# Fitting a helical minibinder to a DUF3489 domain

The site on this DUF3489 domain-containing protein from Alphaproteobacteria poses a mixed chemical problem. Its strands and loops place acidic and polar side chains beside nonpolar patches and exposed backbone. A binder must cover the nonpolar surface without stranding polar groups that would otherwise bond to water.

Target sequence: MTTSEKKKASSKAAQKSPIKAGTKPNFKSKGPTRLDQLQELITREGGASISEMVEATGWQQHSVRGALAGALKKRGLAITSEKIEGVRRYQATAPAQ

Starting binder: SNAANGLPPEEIQRRVRRTIRAVKRILRRVKAPAVRRVIIRRWARWIARRYGVPGVEEELEAD

Predicted starting complex, target first:
Amino acid sequence: MTTSEKKKASSKAAQKSPIKAGTKPNFKSKGPTRLDQLQELITREGGASISEMVEATGWQQHSVRGALAGALKKRGLAITSEKIEGVRRYQATAPAQ
Amino acid sequence: SNAANGLPPEEIQRRVRRTIRAVKRILRRVKAPAVRRVIIRRWARWIARRYGVPGVEEELEAD
């Protein structure tokens, strides 16, 4: 049985600036990307929790997690994480070189 | 100030010790010496800023 109802429409409307809806990566960011900002945040001492990354970038949590699992790893960063004070913190180290 | 600054010394000591153990868990997964050194330095500075306990690099380096 198809679960999620497409009707949850309420989420749909808004952005209809009928340009392109849904998977629109047309949202072209200029200059340093949010990904660059995220990398810089988690490269600092103590790294960052997901909540901190969300707050700093303005991204949804899902997008932050996707960047950690994919885009940032593709940059060759050594990403580590561990639970610190009950909260998982992520830290990236640029490869030597 | 931050919540860490309002903690009793015993609680600060306990949290620092736990954080050191957690960072050592990270370090066990990292082989490259240059990367390990960066991790140690950054976490030591984080501990110093958060808890006011400086100089834990030696503890972190001690396996």

All structures and binding outcomes here are in silico predictions, not measurements. The binder meets the target with two helices. Each design mutates the template, meaning the best design so far, and is compared with it.

## Arg50→His

Binder Arg50, in helix 2, lies against target Glu85 and forms a salt bridge with it. Histidine is predicted to be tolerated, and the template stays. His50 hydrogen-bonds to the same glutamate, which may compensate for the lost ion pair.

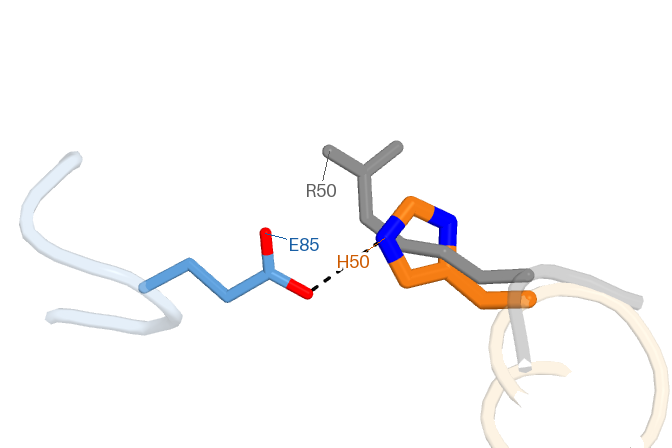
Arg50→His beside target Glu85, with the old side chain gray, the new one orange and target residues blue. The close-ups each come from a single predicted structure, whose polar contacts are dashed; the text counts only contacts that most of the models share.

## Ile26→Met + Arg42→Ser + Arg49→Lys

In helix 1, Ile26 rests on target Thr80 and Glu82. In helix 2, Arg42 hydrogen-bonds to the backbone of target Thr43 and Ala92 and touches Thr43 and Glu45, while Arg49 pairs with Glu45.

This design is a better predicted binder and becomes the template. Met26 extends its reach to target Ser81, Ser42 hydrogen-bonds to target Gln91 and the Gly46 backbone, and Lys49 has no stable partner. Binder Thr19, Trp43 and Arg50 lose some packing. Flexible methionine and compact serine may fit the surface more closely, but no mutation can be credited individually.

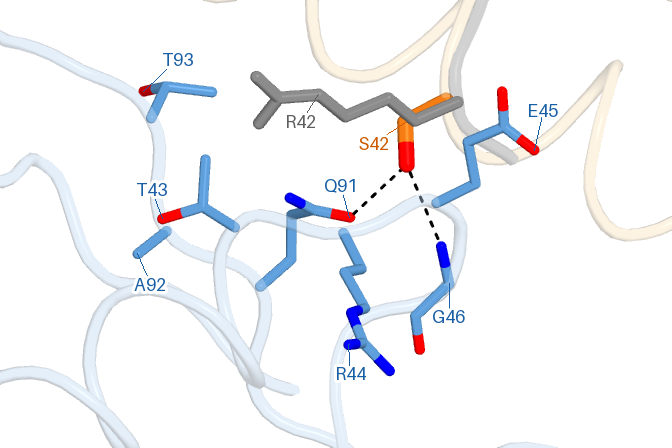
Arg42→Ser among target Thr43, Glu45, Gly46, Gln91 and Ala92.

## Ser42→Pro

Binder Ser42 links target Gly46 and Gln91 through hydrogen bonds. Proline is predicted to be severely damaging and is dropped. The model finds no reliable binding arrangement. Proline lacks both the hydroxyl and a backbone NH, so it probably forfeits those bonds while distorting helix 2.

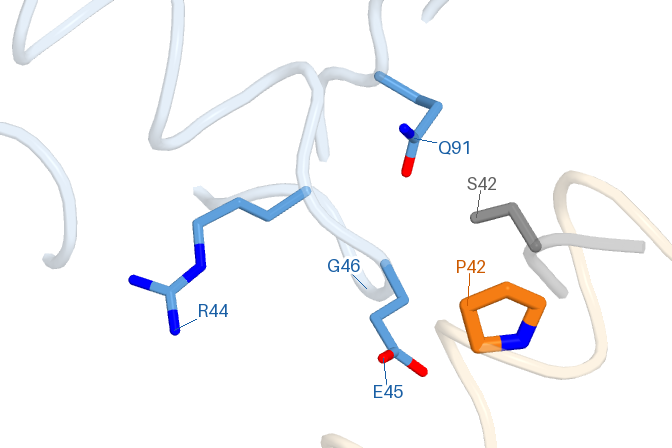
Ser42→Pro near target Glu45, Gly46 and Gln91.

## Arg15→Asn

Arg15, in helix 1, only grazes target Glu85. With asparagine, predicted binding is essentially unchanged, and the template stands. Asn15 makes no lasting contact, while binder Thr19 settles against target Ile84. The charge at position 15 seems to contribute little.

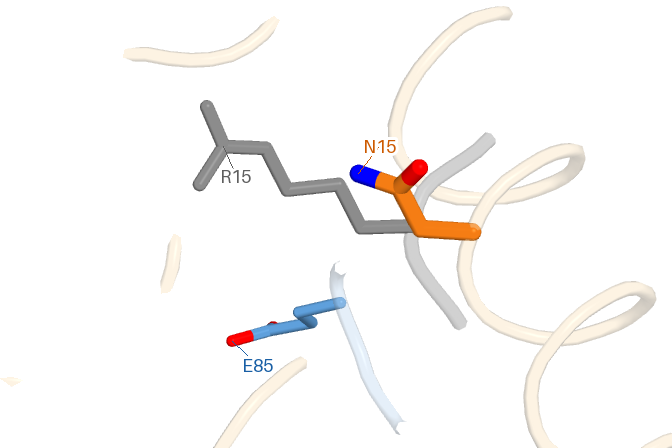
Arg15→Asn near target Glu85.

## Trp46→Lys

Trp46, in helix 2, covers target Glu45, Gly46 and Ile84. The lysine variant is predicted to bind far worse and is discarded. No dependable complex emerges. Although lysine could pair with nearby glutamates, its thin, charged chain is probably a poor substitute for a broad ring over glycine and isoleucine.

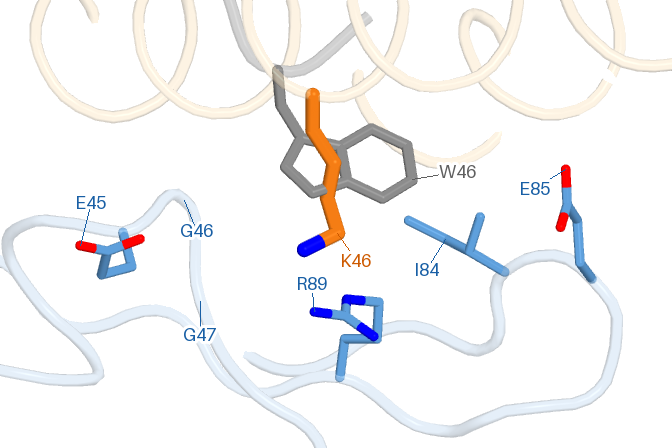
Trp46→Lys amid target Glu45, Gly46, Ile84 and Glu85.

## Thr19→Val + Ser42→His + Trp46→His

Thr19, in helix 1, brushes target Ile84 and Glu85. Binder Ser42 bonds to target Gly46 and Gln91, and binder Trp46 spans target Glu45, Gly46 and Ile84.

The combination is a predicted loss, so the template remains. Val19 meets target Glu85, His42 touches target Glu45 and Gly46 without serine's hydrogen bonds, and His46 bonds to target Glu85, leaving tryptophan's patch. Other contacts shift too. Lost bonds and reduced nonpolar cover are both plausible causes, which this design cannot separate.

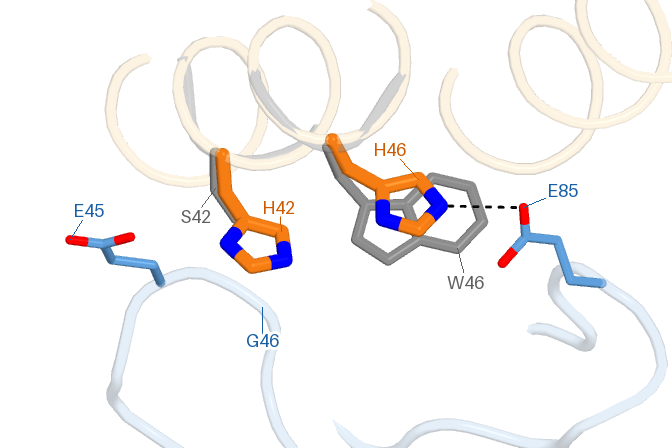
Trp46→His + Ser42→His with target Glu45, Gly46 and Glu85, the old binder overlaid on the new pose.

## Arg15→Tyr

Binder Arg15 sits at the fringe of target Glu85. An aromatic replacement is predicted to be neutral and is not kept. Tyr15 finds no steady partner, though binder Arg50 regains packing against Glu85. Together with the asparagine result, this suggests position 15 lies outside the working interface.

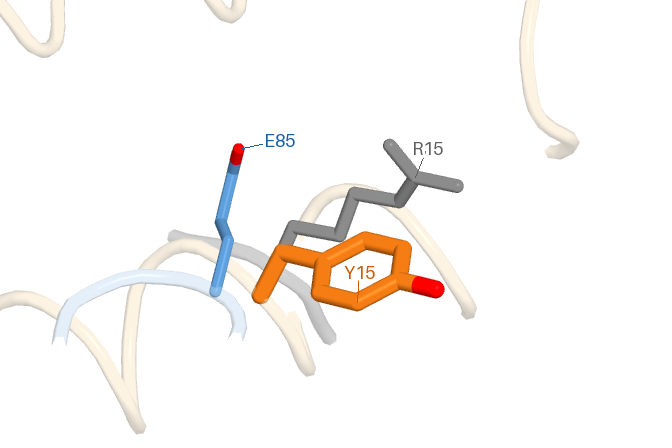
Arg15→Tyr near target Glu85.

## Tyr51→Trp

Tyr51, in helix 2, hydrogen-bonds to target Glu85. Tryptophan makes little predicted difference, and the template keeps tyrosine. Trp51 leans on Glu85 without that bond, and binder Thr19 gains contact with target Ile84. Added packing may offset the missing bond.

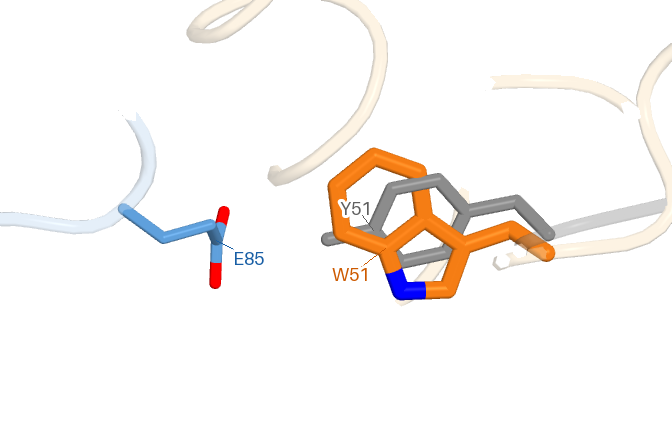
Tyr51→Trp beside target Glu85.

## Arg29→Tyr + Val38→Thr + Arg50→Lys

Arg29, in helix 1, forms a salt bridge with target Glu82 and a hydrogen bond to the Ser81 backbone. In helix 2, Val38 rests against target Thr93, and Arg50 pairs with target Glu85.

These mutations are predicted to weaken binding and are set aside. Tyr29 lies against target Thr80 with neither polar link, while Thr38 and Lys50 have no consistent contacts. New packing by binder Thr19, Met26 and Ser42 apparently cannot compensate, though each mutation's share is unknown.

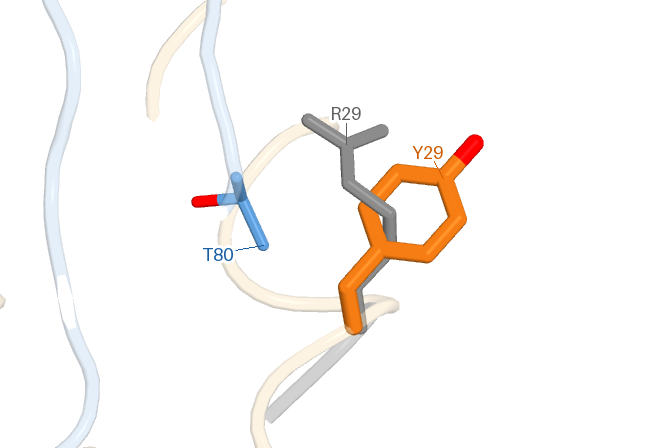
Arg29→Tyr beside target Thr80, with the old binder overlaid on the new pose.

## Ile39→Trp

Ile39, in helix 2, lightly contacts target Thr80, Gln91 and Thr93. The tryptophan design is a poorer predicted binder and is not retained. Trp39 presses against target Thr43 and Gln91. Despite new packing elsewhere, binder Ser42 loses its bond to Gln91, and Met26 and Val38 leave target Thr80 and Thr93, respectively. The bulky ring probably displaces well-seated neighbors.

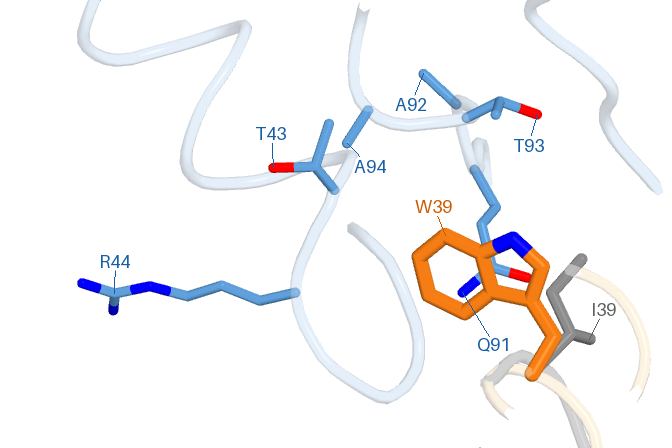
Ile39→Trp among target Thr43, Gln91 and Thr93, with the old binder overlaid on the new pose.

## Thr19→Trp + Ser42→Arg + Arg50→Tyr

Binder Thr19 skims target Ile84 and Glu85, Ser42 bonds to target Gly46 and Gln91, and Arg50 pairs with target Glu85. The result is a large predicted loss, leaving the template in place. No credible pose is found. Crowding at position 19 and lost polar links could each contribute. Arginine occupied position 42 in the starting complex, so it is not inherently incompatible with docking.

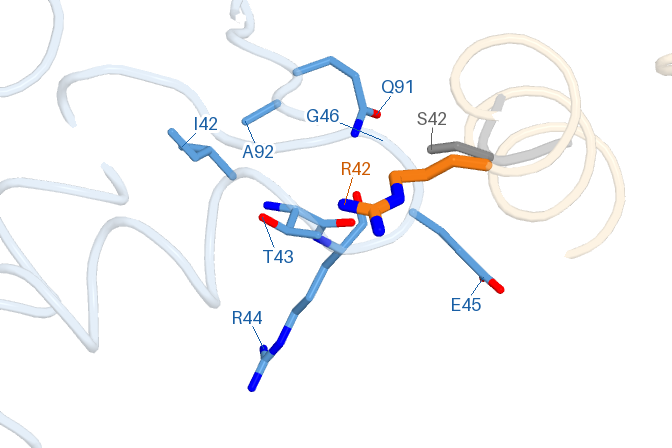
Ser42→Arg near target Thr43, Glu45, Gly46 and Gln91, with the variant overlaid on the template's pose.

## Ala22→Val

Ala22, in helix 1, makes glancing contact with target Glu82, Lys83 and Ile84. Valine is predicted to weaken binding greatly, and alanine stays. Val22 sits against Glu82 and Ile84, and binder Ile39 gains target Thr93. However, binder Met26, Val38 and Trp46 lose target Ser81, Thr93 and Glu45, respectively. Extra bulk may wedge the helix away from the strand.

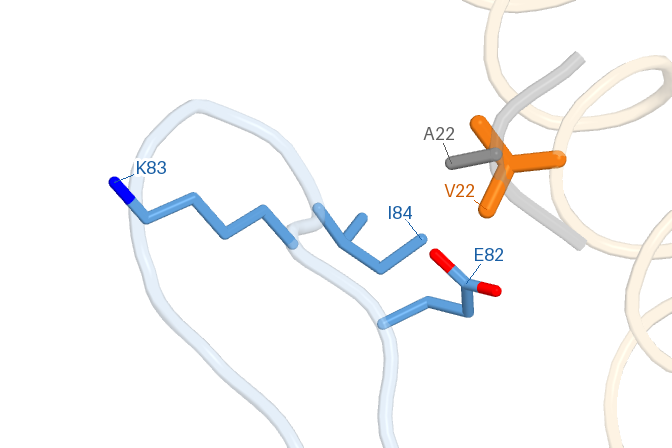
Ala22→Val facing target Glu82, Lys83 and Ile84.

## Arg29→Lys

Binder Arg29 engages both target Glu82 and the Ser81 backbone. Although it preserves the charge, lysine is predicted to bind worse and is not adopted. Lys29 rests on target Thr80 with neither interaction, and packing rearranges elsewhere. Arginine's longer reach and forked guanidinium group probably let it hold both partners at once.

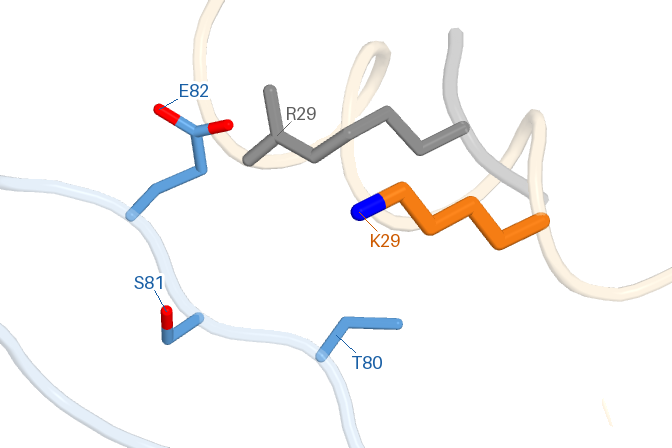
Arg29→Lys beside target Thr80, Ser81 and Glu82.

## Ala22→Leu

The methyl group of binder Ala22 just reaches target Glu82, Lys83 and Ile84. Leucine is predicted to be damaging, though less so than valine, and the template is unchanged. Leu22 contacts Glu82 and Ile84 with no other contact changes to explain the loss. Space is probably tight. Valine may fare worse because it branches next to the backbone, which is harder to accommodate and less favorable in a helix.

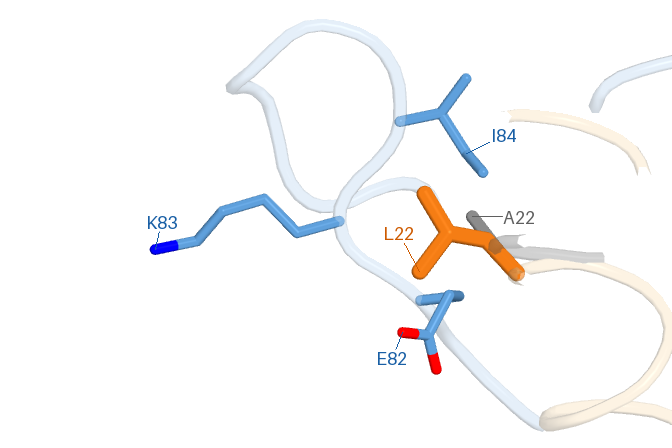
Ala22→Leu facing target Glu82, Lys83 and Ile84.

## Thr19→Ile

Binder Thr19 has only marginal contact with target Ile84 and Glu85. Isoleucine is predicted to strengthen binding, making this the new template. Ile19 nestles against both residues, and binder Tyr51 adds packing against Glu85. A longer, nonpolar side chain likely fills space that threonine left open. Valine and tryptophan appeared here only alongside other mutations, so their individual effects are unknown.

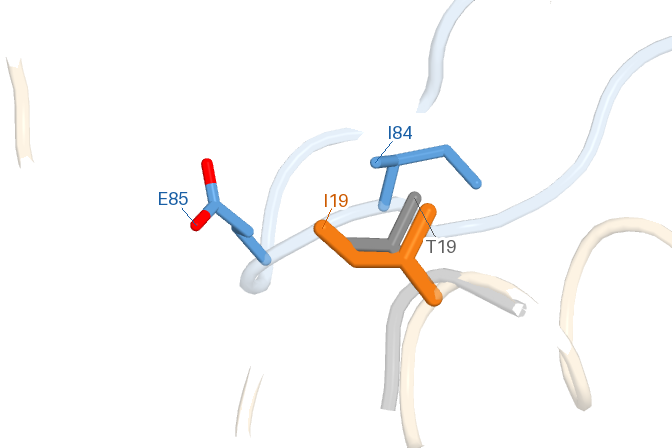
Thr19→Ile beside target Ile84 and Glu85.

## Trp43→Phe

Trp43, in helix 2, lies across target Gly46, Ile84 and Arg89 and hydrogen-bonds to Gln91. Phenylalanine is predicted to be advantageous and is carried forward. Phe43 keeps Gly46 and Ile84 and meets Gln91 through packing alone. Binder Trp46 takes over the contact with target Arg89, while binder Arg45 loses its salt bridge to target Glu45. The smaller ring may let both aromatics seat better, outweighing the lost polar interactions.

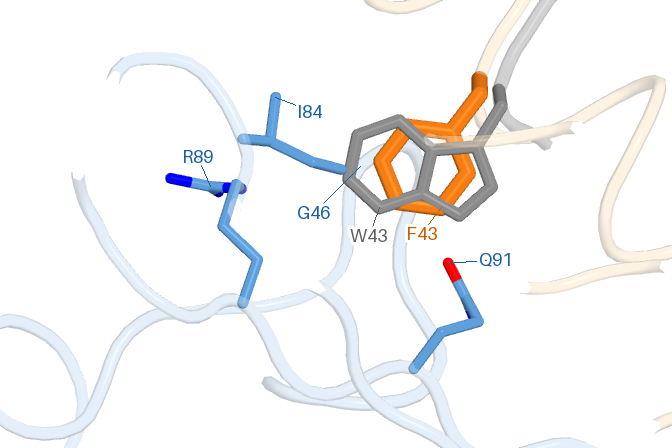
Trp43→Phe among target Gly46, Ile84, Arg89 and Gln91.

## Ala22→Tyr + Phe43→Ile + Arg45→Ile

Binder Ala22 borders target Glu82, Lys83 and Ile84. Phe43 covers target Gly46, Ile84 and Gln91, and Arg45, also in helix 2, leans on target Glu45.

This design is a much poorer predicted binder, and the template holds. The model cannot place it convincingly. Tyr22 is a suspect, given the valine and leucine results, but losing the aromatic ring or the positive charge may also matter.

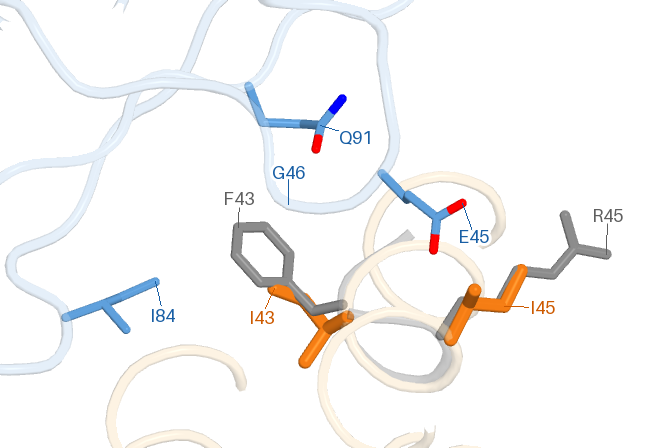
Phe43→Ile + Arg45→Ile near target Glu45, Gly46, Ile84 and Gln91, with the variant overlaid on the template's pose.

## The resulting binder

The best design carries Thr19→Ile + Ile26→Met + Arg42→Ser + Trp43→Phe + Arg49→Lys. It is predicted to bind far better than the starting design, with a confidently modelled interface.

Final sequence: SNAANGLPPEEIQRRVRRIIRAVKRMLRRVKAPAVRRVIIRSFARWIAKRYGVPGVEEELEAD

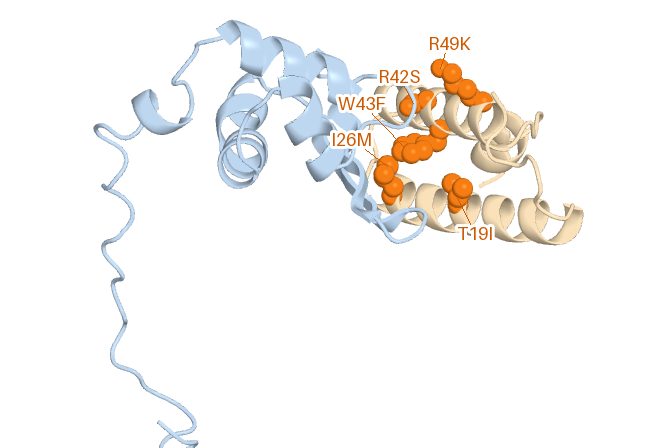
The final complex, with the target pale blue, the binder pale orange and side chains that differ from the start as orange spheres.

## What this target wants

The predictions favor nonpolar cover over target Gly46 and Ile84, supplied by binder Phe43 and Trp46, with Ile19 joining at Ile84. Binder Met26 lies along target Thr80 to Glu82, and Val35 and Val38 meet target Thr93, although none of these three was varied alone.

Around this core, the predictions favor well-placed polar groups. Binder position 29 prefers arginine, which joins target Glu82 and the Ser81 backbone, while the untested Arg25 also pairs with Glu82. Serine at binder position 42 links target Gly46 and Gln91. The edge near target Glu85 is more forgiving, accepting histidine at binder position 50, tryptophan at 51, and asparagine or tyrosine at 15.

The changes to avoid in the binder are enlargement of Ala22, tryptophan at 39, proline at 42, and lysine at 29 or 46. Added bulk is predicted to help where there appears to be room, as at position 19, and to hurt where it seems to crowd the interface.